# Tuning a nanobody against a plasmid stabilization protein

The target is a plasmid stabilization system protein from Salinisphaera sp., possibly just one domain of it.

Target sequence: MQAAKLKPYPWKRLWRTFAAGTVVQIEFLRAARAEAREQAAYYQEIEAGLDECFIDELDRILALLSAYPAIGQRIAEDVRRLDLTGFPHAVVYRLEQGRLLILAISHHRRRPGYWRGRLSN

Starting nanobody, numbered sequentially along the chain: QVQLQESGGGLVQAGGSLRLSCAASGNINSILSYGWYRQAPGKERELVAGIKIFGRTYYADSVKGRFTISRDNAKNTVYLQMNSLKPEDTAVYYCAVNLGGWRNWGGPPHYWGQGTQVTVSS

In silico complex, binder last:
Amino acid sequence: MQAAKLKPYPWKRLWRTFAAGTVVQIEFLRAARAEAREQAAYYQEIEAGLDECFIDELDRILALLSAYPAIGQRIAEDVRRLDLTGFPHAVVYRLEQGRLLILAISHHRRRPGYWRGRLSN
Amino acid sequence: QVQLQESGGGLVQAGGSLRLSCAASGNINSILSYGWYRQAPGKERELVAGIKIFGRTYYADSVKGRFTISRDNAKNTVYLQMNSLKPEDTAVYYCAVNLGGWRNWGGPPHYWGQGTQVTVSS
């Protein structure tokens, strides 16, 4: 199931797909990147391979968001969430013109809305 | 505004190994993926291996099982371990990065290094 993720060439065809700026650009807040890395490290300590499953699911969600940026459940005026399958996490993001800003990789046990202080950035 | 510095190239006999390094500096927090590309004389530049910031990897069929891409977050450095090298692996190897957008592999990189020569003799 990696054929859609493995489109390394031809360069000219790929250029048309990506160079037009029609794909929503994903950016991460530093805190959100840290959360993803910390959670992956946690799963690596629990069981070899579990971190890879977490990363695979996160990659799937990010690819889905790049194609369908409004698919997440709206939880504030410009903020949405999309749950990971098989893990107790959601991607919390702000949808802006041409950009999707990842605010958090939020564990379900975290206080709802703890990421709100990140919006001032 | 990302700078990339490759190192580790050289001359090696067939069957040998080399480890390439790519040190990133500047606006490194914007990097979403690293790629190693190579270009042999008279051929188009091709993606050999890639790694996304959370660890997802890609390998071209021609190098699967022989090459391994890895990343050291503390050093902001990406490595390409090349084992069982063949004369057809001879090329200039380039490190490249993508910023913004979550892309499938093979999209045009935003920044390139200067390249490092790998020569595999028979």

All structures and binding effects described here come from computation, not measurement.

## Step 1: F to R at position 54

The binder's F54, in CDR2, rests against target F28, R33, A36, R37, I55 and L58. With R in its place, the binder is predicted to bind far less avidly. No reliable pose emerges. A positive charge probably sits badly among these nonpolar side chains and two target arginines, so the starting design remains the incumbent.

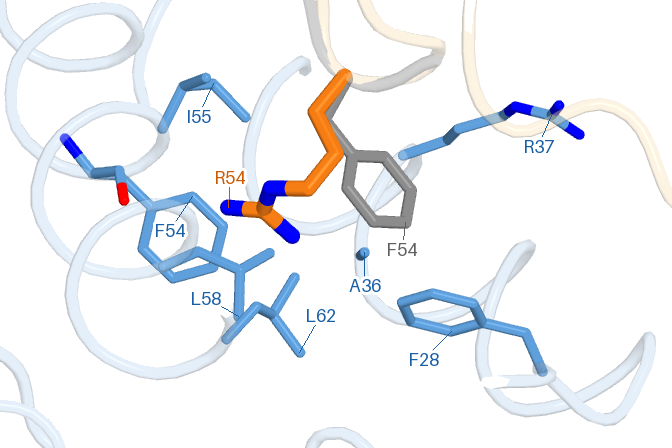
F to R at position 54, overlaid on the earlier pose near target F28, R37, I55 and L58, with the old side chain gray, the new one orange and target residues blue. Only one of the repeated predictions is pictured each time, with dashes for its possible hydrogen bonds; the text counts only contacts that most of the models share.

## Step 2: G to L at position 106

G106, in the binder's CDR3, has no lasting contact with the target. The leucine variant is predicted to underperform the incumbent and is dropped.

L106 touches target W11 and hydrogen-bonds to it through the backbone, but the pose shifts. Binder G101 gains hydrogen bonds to target A63 and S66, while binder N29 and F54 lose target R33 and binder W102 loses target I26. The new contacts apparently cannot pay for the disruption.

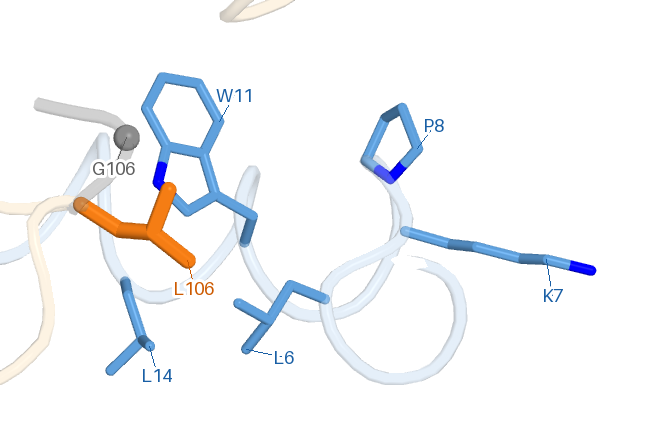
G to L at position 106, near target P8, W11 and L14.

## Step 3: F to L at position 54

Leucine offers a smaller nonpolar replacement for the binder's ring, which spans target F28, I55, L58 and their neighbors. The predicted binding verdict is steady, and the incumbent stays.

L54 reaches only target F28 and L58. As the pose shifts, binder L32 and G100 pick up target I26 while binder W102 loses it. This rearrangement may make up for the smaller side chain.

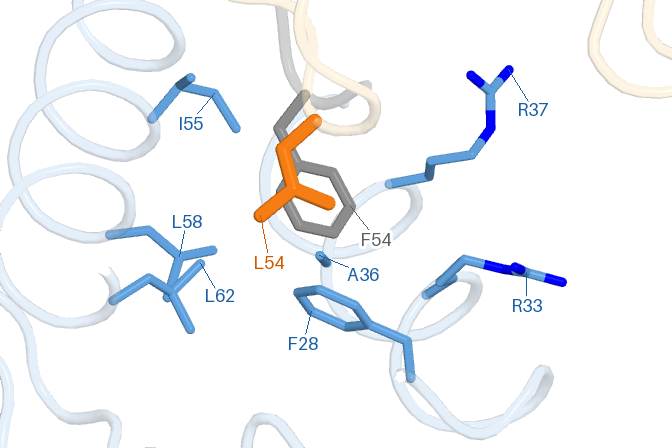
F to L at position 54, among target F28, I55 and L58.

## Step 4: G to R at position 106

This substitution puts a long, charged side chain on the binder's contact-free CDR3 glycine. If it is introduced, binding is expected to weaken, so G106 is kept.

The variant cannot be placed reliably on the target. Since leucine also fares poorly, the loop may need glycine's flexibility or small size here.

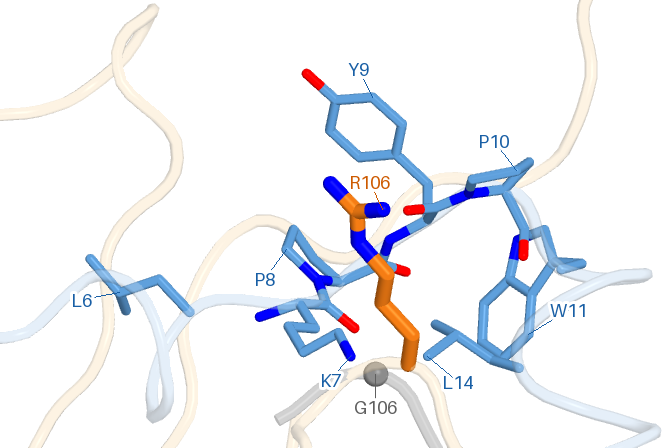
G to R at position 106, overlaid on the earlier pose near target K7, P8 and W11.

## Step 5: F to G at position 54

Glycine removes the binder's side chain from the patch around target F28, I55 and L58. This variant is expected to bind far less avidly than the incumbent and is set aside.

The modelling finds no dependable pose. Glycine adds no charge, which suggests that losing nonpolar bulk is damaging in itself.

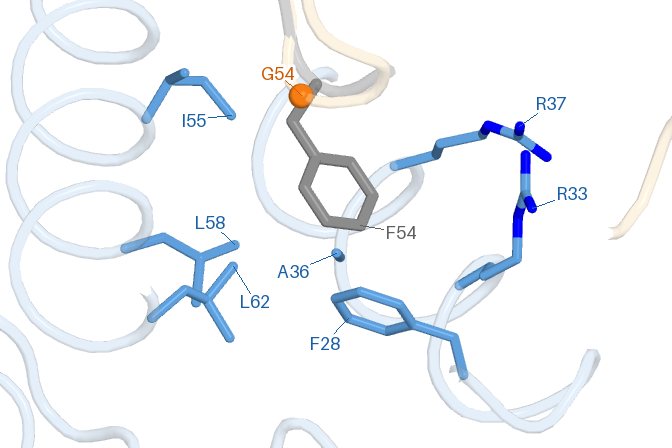
F to G at position 54, overlaid on the earlier pose beside target F28, A36, I55 and L58.

## Step 6: W to T at position 102

The binder's W102, in CDR3, lies against target I26, F28, D59, L62 and A63. It also hydrogen-bonds to D59 and, through its backbone, to S66. The computed effect of threonine on binding is an improvement, and this variant becomes the incumbent.

T102 only grazes target A63, but the pose shifts. Binder L32 now meets target I26, and binder R56 gains a salt bridge to target E52 and contact with I55. Despite its many contacts, the bulky tryptophan may have kept the other loops from seating well.

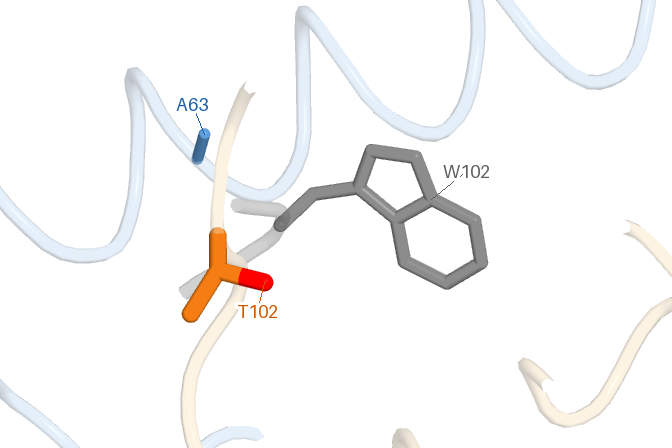
W to T at position 102, beside target A63, with the old binder overlaid on the new pose.

## Step 7: L to S at position 99

L99, in the binder's CDR3, touches target Q25 and forms a backbone-to-backbone hydrogen bond with target I26. With serine here, the binder is predicted to bind more avidly. The new incumbent carries both T102 and S99.

Serine keeps both interactions. Binder N27 and Y111 gain hydrogen bonds to target E27 and Q25 respectively, and binder N29 pairs its backbone with target F28, though binder R56 loses target I55. A small polar residue plausibly lets the surrounding loops settle along this target strand.

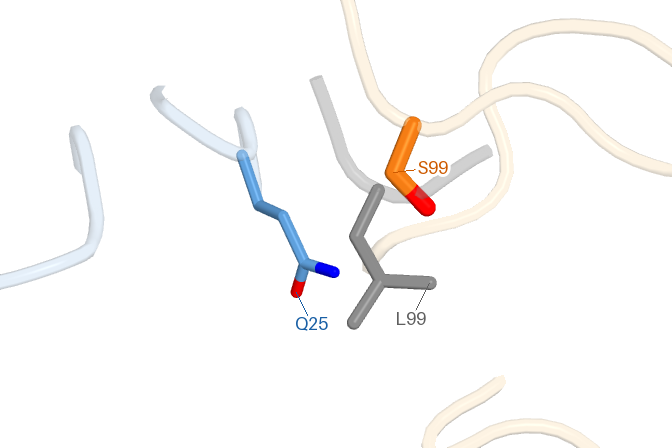
L to S at position 99, next to target Q25.

## Step 8: F to L at position 54

Leucine returns, now alongside T102 and S99, replacing a ring that still touches target F28, R33, A36, R37, I55 and L58. Predicted binding falls far short of the incumbent's, so F54 stays.

L54 holds target A36, I55 and L58 but misses F28 and both arginines, and binder H110 loses target V23. Unlike in step 3, no compensating contacts appear. Tolerance for a substitution seems to depend on the rest of the interface.

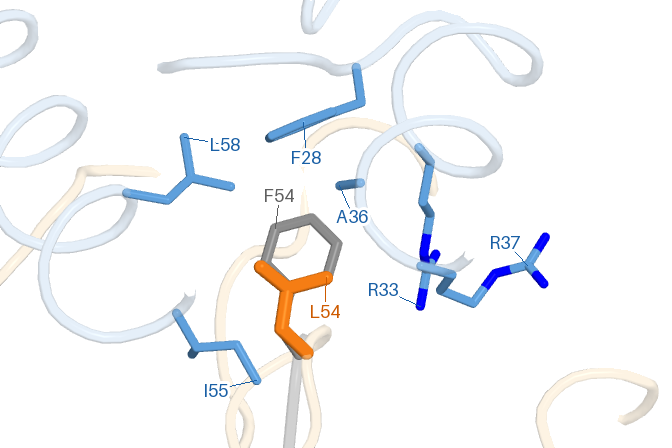
F to L at position 54 in the updated binder, among target F28, A36, I55 and L58.

## Step 9: Y to K at position 111

The binder's Y111, in CDR3, hydrogen-bonds to target Q25. For lysine, the computed verdict is steady, leaving the incumbent in place.

K111 makes no persistent contact with the target. The lost hydrogen bond therefore seems to contribute little, perhaps because water can satisfy the glutamine equally well.

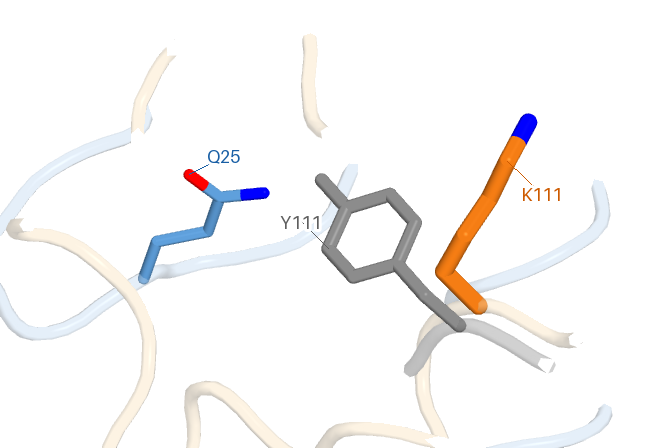
Y to K at position 111, near target Q25.

## Step 10: I to L at position 53

I53, in the binder's CDR2, leans on target F28. If leucine replaces it, binding is predicted to stay about the same, and the incumbent is retained.

L53 keeps target F28 and adds R33, while the pose shifts and binder H110 loses target V23. The two similarly sized nonpolar side chains appear to serve equally well.

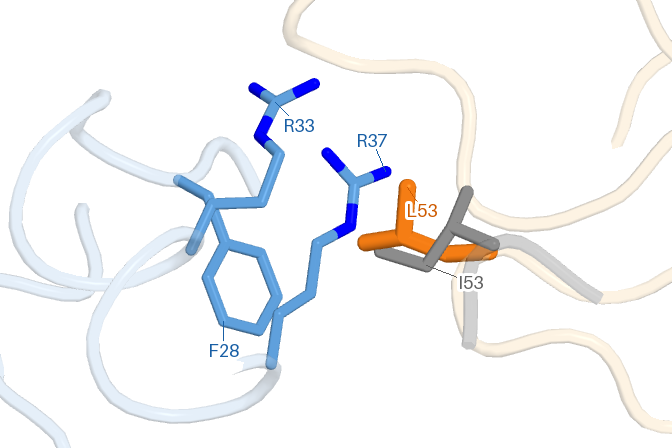
I to L at position 53, near target F28, R33 and R37.

## Step 11: I to K at position 53

Lysine brings a positive charge to where the binder's isoleucine meets target F28. The variant is expected to bind much less avidly than the incumbent and goes no further.

No trustworthy pose is found. Lysine probably matches the aromatic ring poorly and may also be repelled by nearby target R33.

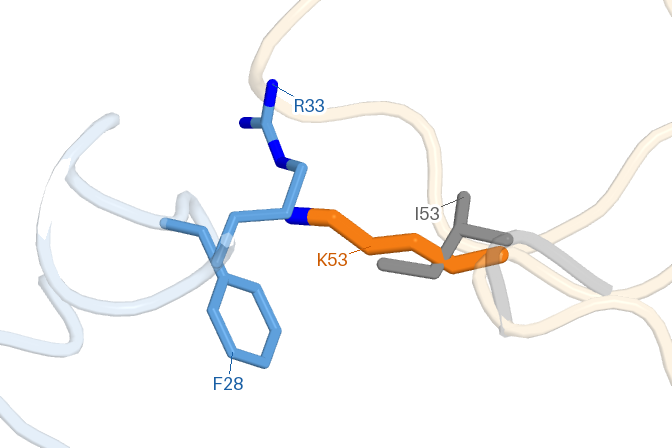
I to K at position 53, overlaid on the earlier pose beside target F28 and R33.

## Step 12: N to E at position 27

The binder's N27, in CDR1, hydrogen-bonds to target E27. Glutamate brings a predicted impairment in binding, so the asparagine stays.

The new side chain only brushes target Q25, and binder N29 loses its backbone pairing with target F28. Asparagine can donate a hydrogen bond to the target's carboxylate, whereas a second carboxylate would likely repel it and loosen the loop.

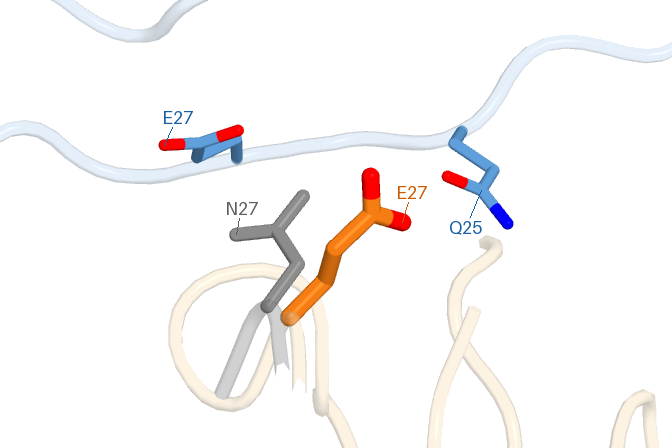
N to E at position 27, near target Q25 and E27.

## Step 13: I to R at position 53

Arginine now replaces the binder's isoleucine against target F28. With this substitution, the binder is predicted to bind far less avidly, and I53 is kept.

As with lysine, the modelling yields no convincing pose. Together with the leucine result, this suggests that the site suits nonpolar side chains and rejects positive ones.

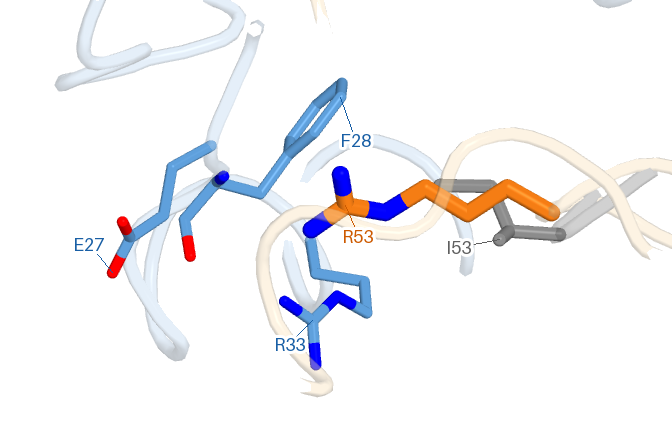
I to R at position 53, overlaid on the earlier pose near target E27, F28 and R33.

## Step 14: G to V at position 107

G107, in the binder's CDR3, makes no consistent contact with the target. The valine variant's predicted binding parallels that of the incumbent, which stays.

V107 does not engage the target either. Unlike position 106, this spot appears to have room for a side chain.

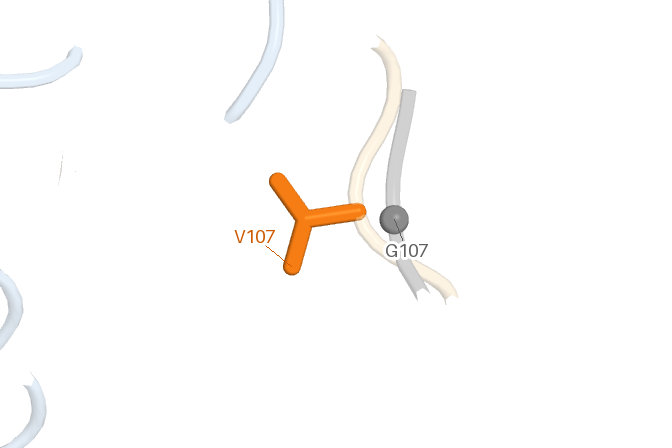
G to V at position 107, with no target residue close enough to be drawn.

## Step 15: N to L at position 29

The binder's N29, in CDR1, touches target E27, pairs backbones with F28 and hydrogen-bonds to R33. For leucine, the computed binding verdict is steady, and the incumbent is unchanged.

L29 keeps the target E27 and F28 interactions, adds R30 and hydrogen-bonds to R33 through its backbone. The main chain probably does most of the work here.

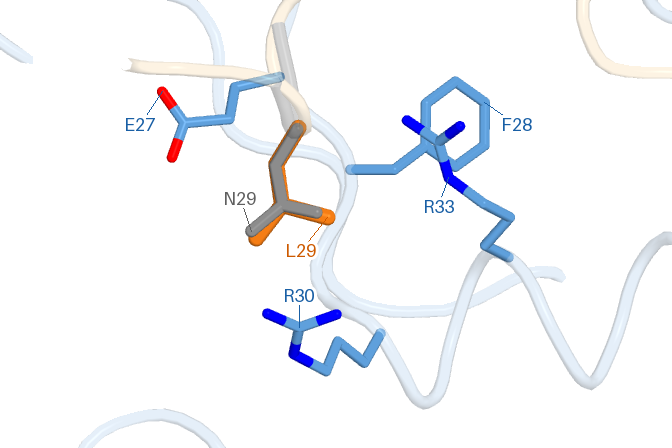
N to L at position 29, among target E27, F28, R30 and R33.

## What this target wants

The best design comes from step 7 and combines W to T at position 102 with L to S at position 99. It is predicted to bind far better than the starting nanobody, though its modelled interface is only moderately certain.

Final sequence: QVQLQESGGGLVQAGGSLRLSCAASGNINSILSYGWYRQAPGKERELVAGIKIFGRTYYADSVKGRFTISRDNAKNTVYLQMNSLKPEDTAVYYCAVNSGGTRNWGGPPHYWGQGTQVTVSS

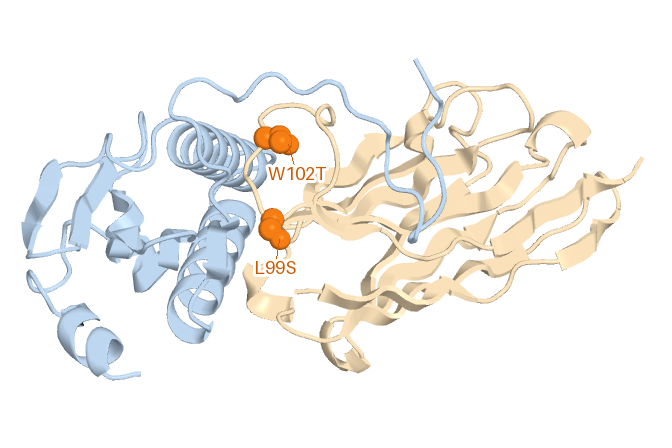
The final complex, with the target pale blue, the binder pale orange and the side chains that differ from the start as orange spheres.

The predictions favor a nonpolar CDR2 anchor: phenylalanine at binder position 54, against target F28, A36, I55 and L58, and isoleucine or leucine at 53. Binder K52 and R56 add salt bridges to target D59 and D56, although neither was varied.

Along the target strand from Q25 to F28, the predictions favor a small polar serine at binder position 99, a hydrogen-bond donor such as asparagine at 27, and backbone pairing at 29 and 99. They also prefer threonine to tryptophan at 102 and glycine at 106. Positions 29, 107 and 111 each tolerate the one replacement tried.

The changes to avoid, by these predictions, are positive charge at binder positions 53 and 54, a smaller side chain at 54 (leucine is tolerated only in the starting design), negative charge at 27 and added bulk at 106.